Q: A glutamine on one of the target's helices, cradled by a binder loop, marks this site on a DeoR/GlpR family DNA-binding transcription regulator from Alphaproteobacteria.

The target sequence is: MARKAAGLIQPGQTILVDAGTTTAIFARELVKLSGLSVITNSLDIASTLQGAGKDVLLLGGRMAADVPATVGELTLSEIRRFRVDLCFSAPVAVHPTKGAFFYDLQEAEIAIAMAAQAPQTVILADQSKLGKTSRVQSWEAGEIGTLVTNKAAAAEQIAAFRQTGVDVVT

The starting 84-residue minibinder is: MDERDKAILSELFEEAKKKFKKLKDPDDPAAKKVFLKGYSGPNGSQRKKFRRILRLNGYDSEEEIEKILEALAEKLKKYVEENL

Here is the predicted structure of the unmutated complex.
């Protein structure tokens, strides 16, 4: 999953990456790329990339209570100052006709703000997150253009996403 | 709209038509609704992609860009809904 998502990046691009376990794993693949600029609110992603000598900008702001990430209005205002080539996000649930979802409003607000700064947002979601919903909708169906999932994803679920016009990468 | 605008609108419309024709069940009403939202909604995934294409083709005016994107969304909606 993470390796396939990294394959969507072109040399010289700037990307936004939100915080989470899935995007933290994705950052380990980003270490392998050259010529990439990364903007993130995740302390874990920033630390991984900085430790590998990669070009990373850590968005400032208040610390979230339960994850090592910056959140809130200062973080949102910083995000809005950038225009990037791609946004990568890992919502907790994604559904072909109901959209994408997070548990918390603060996480959803960050993800929404990041996606607005890119012409393309890539959703990272393994098979366990497909066909599901959660407390906060970040995107309606139709606002999701690209889904990267793992090979364990059911063919029926993959087909359901493709049937709505989503580009599914496995 | 001038000749340049009509030409690029036609090219973008043909690309959107090709994407629609690749759907396995183009007659599914729920899928069609979601597909069209990708081009018509302010945050639609395909609308954002086409906005960038227009800028790369020398369109700098927000007014010009929005006019083309609205015309595209209208043409595509008519095509998708009339081909039922």
């Amino acid at each position: 999953m993470a390796r396939k998502a990294a394959g969507l990046i072109q040399p010289g691009q700037t990307i936004l990456v939100d915080a989470g376990t899935t995007t933290a794993i994705f950052a380990r693949e980003l270490v392998k790329l050259s010529g990439l600029s990364v903007i993130t609110n995740s302390l874990d992603i920033a630390s991984t990339l900085q430790g590998a000598g990669k070009d990373v900008l850590l968005l400032g702001g208040r610390m979230a209570a339960d994850v090592p990430a910056t959140v809130g209005e200062l973080t949102l205002s910083e995000i809005r100052r950038f225009r990037v080539d791609l946004c990568f996000s890992a919502p907790v649930a994604v559904h072909p006709t109901k959209g994408a979802f997070f548990y918390d409003l603060q996480e959803a607000e960050i993800a929404i703000a990041m996606a607005a700064q890119a012409p393309q947002t890539v959703i990272l979601a393994d098979q366990s997150k497909l066909g599901k919903t959660s407390r906060v909708q970040s995107w309606e169906a139709g606002e999701i253009g690209t889904l990267v999932t793992n090979k364990a994803a059911a063919a029926e679920q993959i087909a359901a996403f493709r049937q709505t016009g989503v580009d599914v990468v496995t | 709209m001038d000749e340049r605008d009509k030409a690029i609108l036609s090219e973008l419309f043909e690309e959107a038509k090709k994407k629609f024709k690749k759907l396995k069940d183009p007659d599914d009403p729920a899928a069609k609704k979601v597909f069209l939202k990708g081009y018509s909604g302010p945050n639609g995934s395909q609308r954002k992609k086409f906005r960038r294409i227009l800028r790369l083709n020398g369109y700098d005016s927000e007014e010009e860009i929005e006019k083309i994107l609205e015309a595209l969304a209208e043409k595509l909606k008519k095509y998708v809904e009339e081909n039922l």

How is each replacement in the binder judged?

A: Each round is built on the running best and compared with it. Structures and binding outcomes alike are computed predictions, not measurements.

Q: What does K48E, in helix 3, do?

A: It is predicted to be very damaging. K48 hydrogen-bonds to the backbone of target A115 and A118 and rests against P119, whereas the variant cannot be placed reliably. Glutamate cannot donate hydrogen bonds to backbone carbonyls, which probably explains the loss. The starting design stays.

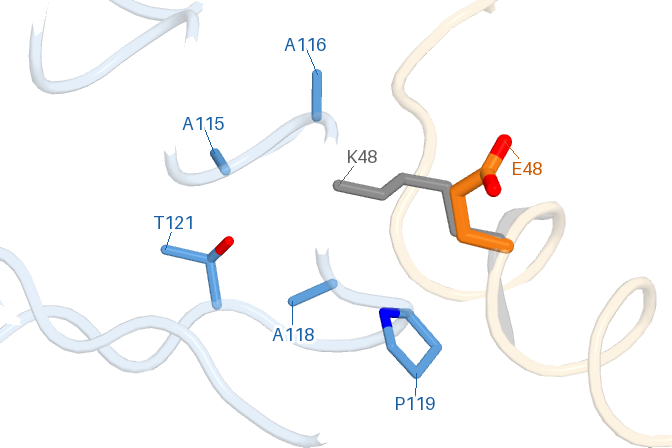
K48E is overlaid on the earlier pose near target A115, A118 and P119, with the old side chain gray, the new one orange and target residues blue. These views use one predicted model apiece and draw its polar contacts as dashes; the discussion ignores those that don't recur across predictions.

Q: And K19S, in helix 1?

A: The predicted effect is strongly negative. K19 forms a salt bridge with target D167 and lies against G165, bonding to its backbone. With serine, no dependable binding mode emerges, presumably because it is short and uncharged.

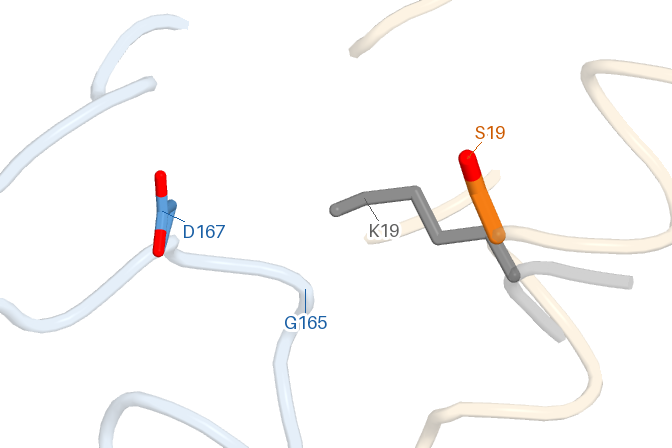
K19S is shown with target G165 and D167.

Q: How does G38Q, in helix 2, fare?

A: It is predicted to be advantageous and becomes the running best. G38 only grazes target G142, while glutamine lies against G142 and G165 and hydrogen-bonds to the G165 backbone. These target glycines leave their main chain accessible, which seems to suit a long polar side chain.

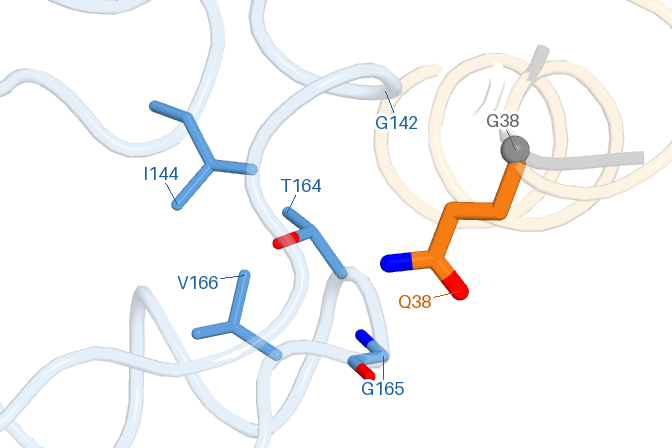
G38Q appears among target G142, T164 and G165.

Q: What about K24Q+S45N, in a loop and helix 3?

A: The pair is predicted to be harmful and is dropped. Position 24 loses its backbone hydrogen bond to target Q163. N45 keeps the main-chain bond to target G142 and reaches I144 and G145, but lacks serine's additional bond to G142. Either loss could outweigh a new bond from binder Q38 to the target's T164 backbone.

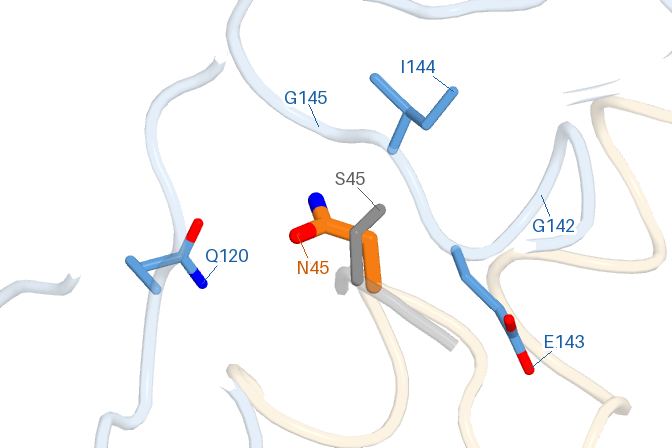
S45N is drawn beside target G142, E143, I144 and G145.

Q: What comes of F35Y, in helix 2?

A: The predicted effect is negative, so F35 stays. Phenylalanine brushes target T164 and G165, and tyrosine only T164, while binder Q38 again gains a bond to the T164 backbone. These small shifts do not explain the result.

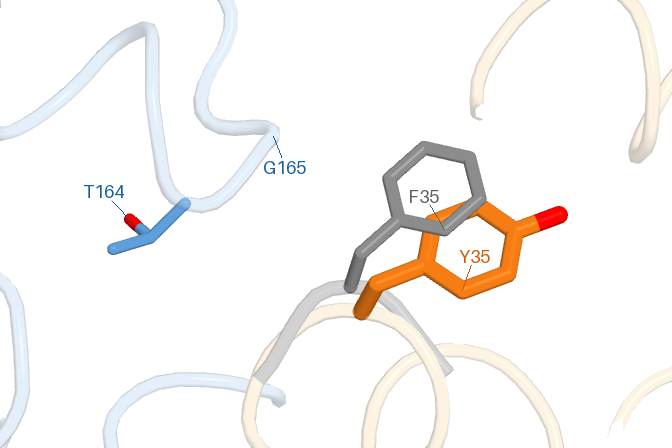
F35Y is shown next to target T164 and G165.

Q: And A31Q+R52Y, in helices 2 and 3?

A: Together they are predicted to be highly damaging. In the running best, A31 sits against target Q163, and R52 pairs with target D85 and touches P119. The variant has no trustworthy placement. Glutamine might crowd a snug spot, but neither replacement can be singled out.

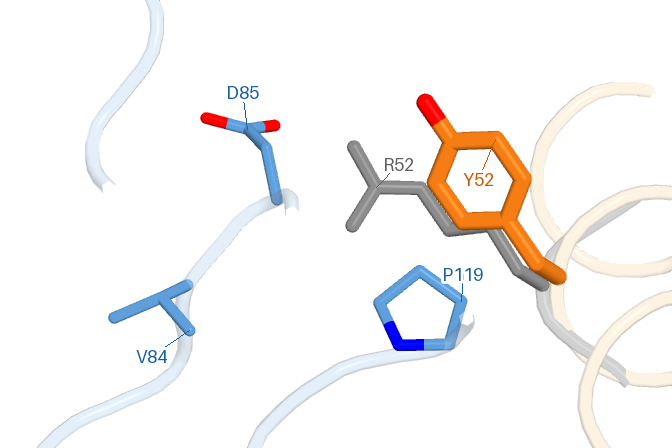
R52Y is shown with target V84, D85 and P119.

Q: What happens with K19G?

A: It is predicted to be very harmful. Glycine has no side chain to reach target D167 or G165 as lysine does, and the binder's position on the target becomes uncertain.

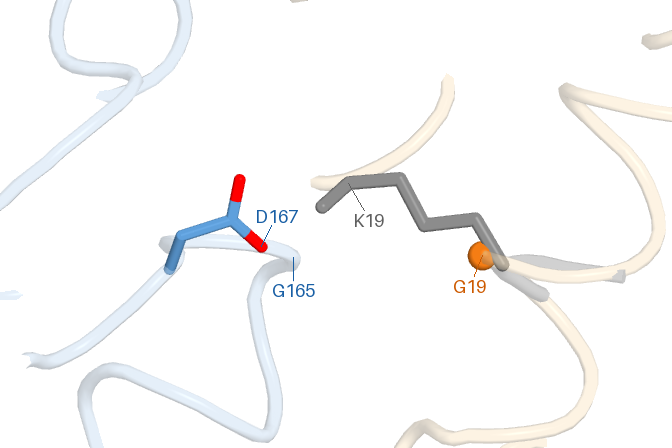
K19G is laid onto the earlier pose beside target G165 and D167.

Q: And K19F?

A: Again the predicted effect is strongly negative, with no reliable arrangement of the complex. Phenylalanine offers bulk but neither charge nor a side-chain donor. Taken with serine and glycine, it suggests that target D167 and G165 call for lysine's charged tip. K19 stays.

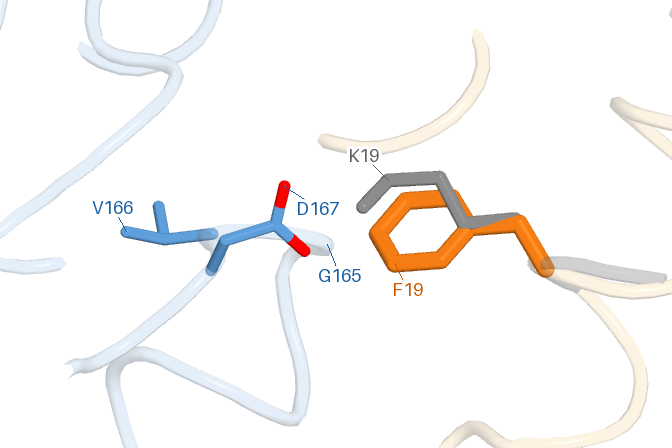
K19F is overlaid on the earlier pose near target G165, V166 and D167.

Q: How about V34I+L56D, in helices 2 and 3?

A: This pair is predicted to be helpful, and both are carried forward. I34 touches target T97, A141 and T164, as valine does, perhaps filling the space better. Neither residue at binder position 56 holds a lasting contact at this stage. The contacts do not show which replacement matters.

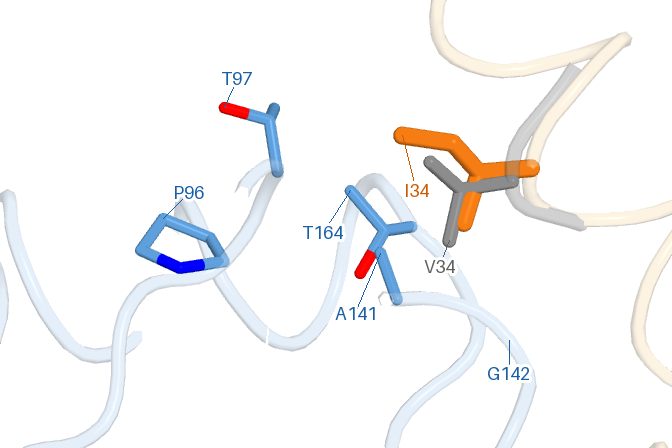
V34I is drawn among target T97, A141 and T164.

Q: What does R52F do?

A: The predicted effect is positive, and it joins the running best. The salt bridge to target D85 goes, but the ring spreads across R83, Q117 and A118 as well as P119. Binder K48 also gains a hydrogen bond to target T121. Broad packing appears to be worth more here than the charge pair.

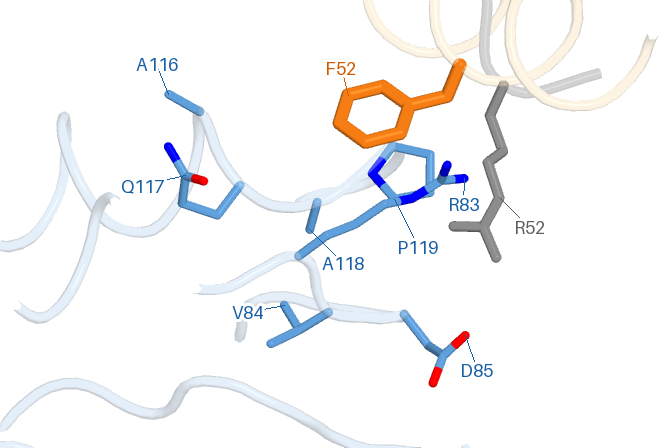
R52F is shown with target R83, D85, Q117, A118 and P119.

Q: And E3K, in helix 1?

A: It is predicted to be tolerated, with essentially no change, and is not adopted. Neither side chain engages the target consistently, so the charge reversal probably goes unfelt.

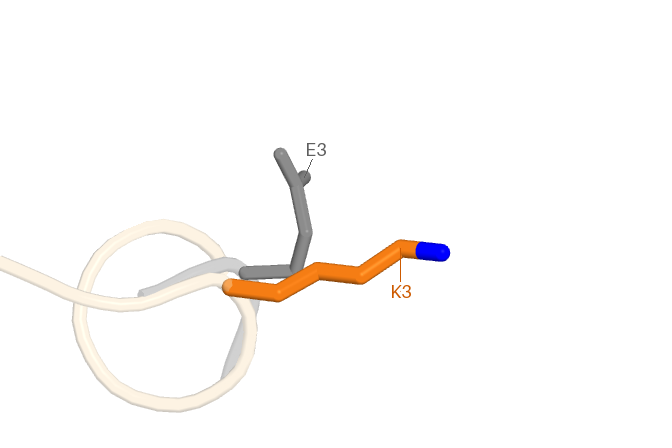
E3K is shown with no target residue near enough to draw.

Q: What comes of S45A?

A: Alanine is predicted to be advantageous and is kept. It gives up serine's extra bond to target G142 but retains the main-chain one, and touches I144 as well as E143. Binder F35 also settles against target T164 and G165. A small, helix-favoring residue may seat the binder better. Losing serine's bond is therefore unlikely, by itself, to explain the K24Q+S45N round.

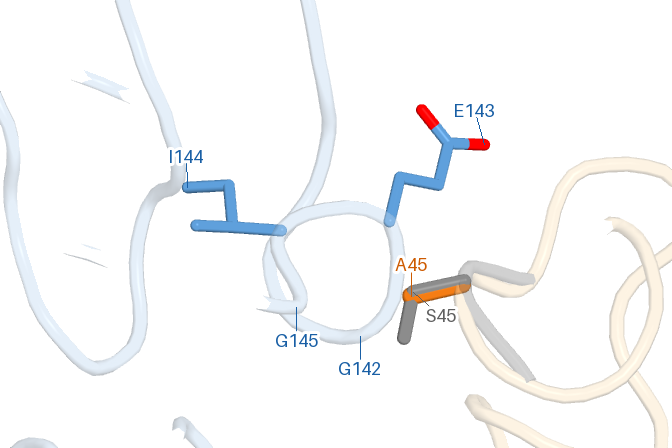
S45A appears beside target G142, E143 and I144.

Q: How does G44Q, in the loop before helix 3, fare?

A: It is predicted to be severely damaging. G44 skims target G142 and E143. Glutamine presses against G142, but binder I34 loses target T97 and A141, binder F35 loses target T164, and binder R55 nears the like-charged target R83. The added side chain seems to shift the whole binder.

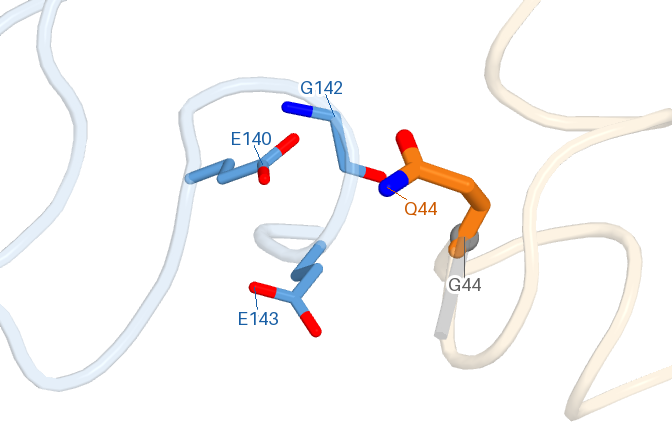
G44Q is shown near target E140, G142 and E143.

Q: What about L23F+K49L, in a loop and helix 3?

A: Their predicted effect is strongly negative. L23 normally nestles against target Q163, and K49 has only glancing contact with target P119. The variant finds no convincing fit. The ring may be too bulky, though the round cannot separate the two replacements.

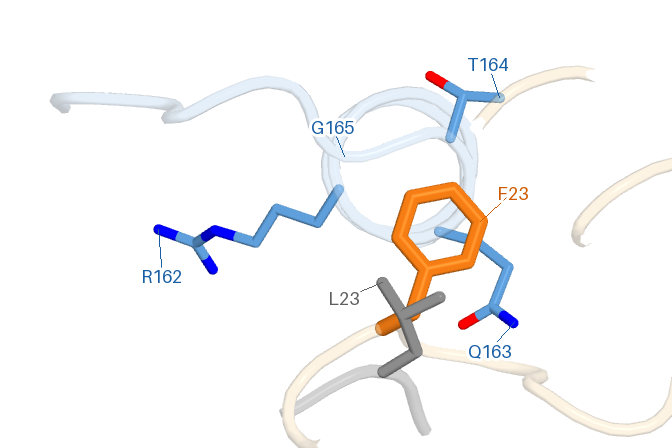
L23F is laid onto the earlier pose by target R162, Q163 and T164.

Q: And F52Y+D56K, both in helix 3?

A: The combination is predicted to be harmful. In the running best, D56 now forms a salt bridge with target R83, which lysine loses. Of the target patch under F52, tyrosine keeps only P119, and binder K48 loses its bond to target T121. The reversed charge, the added hydroxyl or both could be responsible.

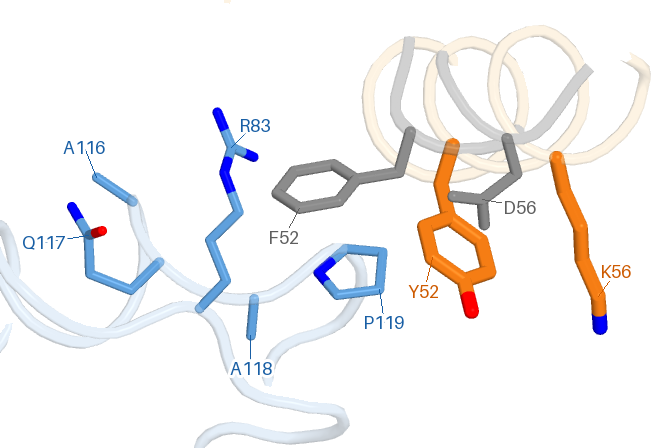
F52Y+D56K is drawn with target R83, Q117, A118 and P119.

Q: What does G44K do?

A: It is predicted to be very harmful. Lysine gains a salt bridge to target E140, yet binder I34 leaves target A141, and binder F35 leaves target T164 and G165. As with glutamine, a local gain comes with lost packing on helix 2, suggesting that this loop needs glycine's size or flexibility.

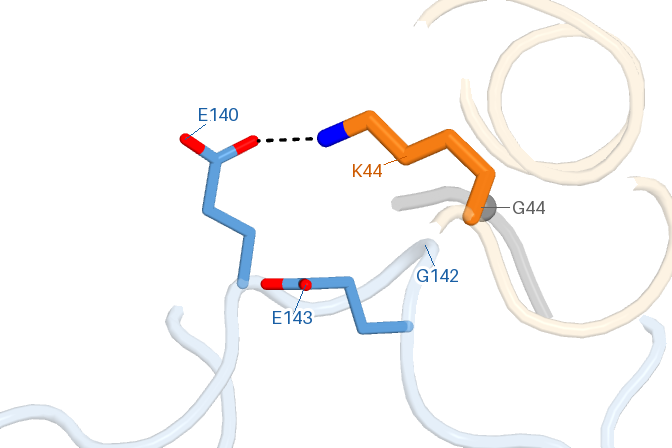
G44K is shown beside target E140, G142 and E143.

Q: How about R55E+D60F, in helix 3 and the following loop?

A: The predicted effect is neutral, so the running best stands. Unlike arginine, E55 pairs with target R83, and the binder's F52 backbone bonds to R83 too. However, binder K37 loses its salt bridge to target E140, and binder Q38 its bond to the target's T164 backbone. Gains and losses may cancel. Position 60 has no regular partner either way.

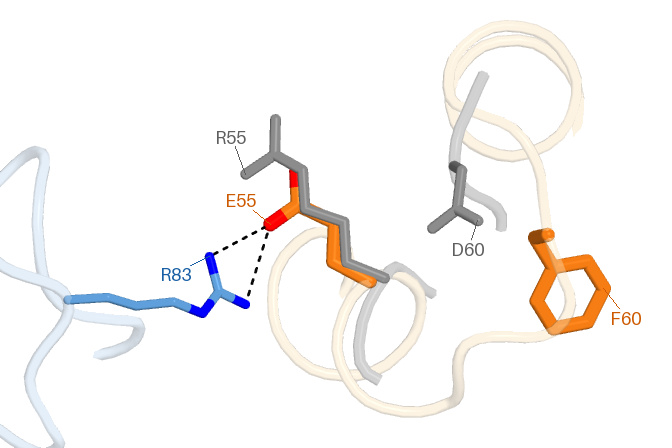
R55E+D60F is shown with target R83.

Q: And S10E, in helix 1?

A: It is predicted to be harmless but no improvement, and is left out. Neither serine nor glutamate keeps up a contact with the target there.

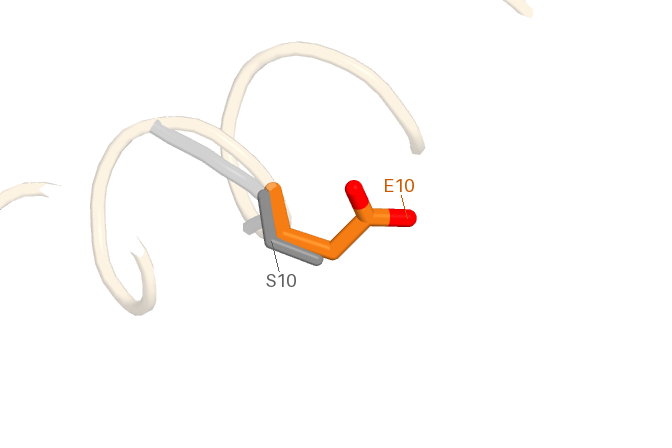
S10E is shown without target residues, as none lies close enough.

Q: Which design is best overall?

A: It is G38Q+V34I+L56D+R52F+S45A, which has a confidently modelled interface and is predicted to bind far better than the start.

Its sequence is: MDERDKAILSELFEEAKKKFKKLKDPDDPAAKKIFLKQYSGPNGAQRKKFRFILRDNGYDSEEEIEKILEALAEKLKKYVEENL

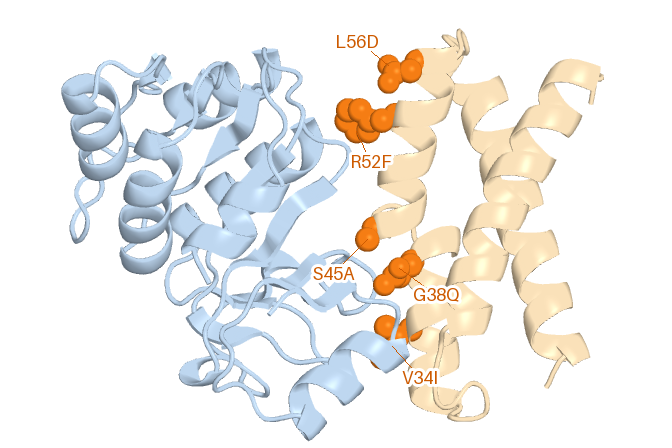
The whole final complex has the target in pale blue, the binder in pale orange and side chains that differ from the start as orange spheres.

Q: What does this target want from a binder?

A: The predictions favor long hydrogen-bond donors directed at the target's exposed backbone. Binder K19 serves target G165 and the charge of D167, binder K48 serves target A115 and A118, and binder Q38 reaches the backbone around target T164 and G165.

They also favor nonpolar packing: binder I34 and F35 around target T164, a small A45 against target E143 and I144, and F52 over target R83 and Q117 to P119. At the edges, binder K37 and D56 complement target E140 and R83, while binder residues 23 to 25 and A31 cradle target Q163. The separate contributions of those edge positions and of I34 remain untested.

The predictions argue against removing the charge at binder position 19, reversing it at 48, putting tyrosine at 35, or giving 44 a long side chain. An added contact, even a salt bridge, is not expected to help when it displaces contacts elsewhere.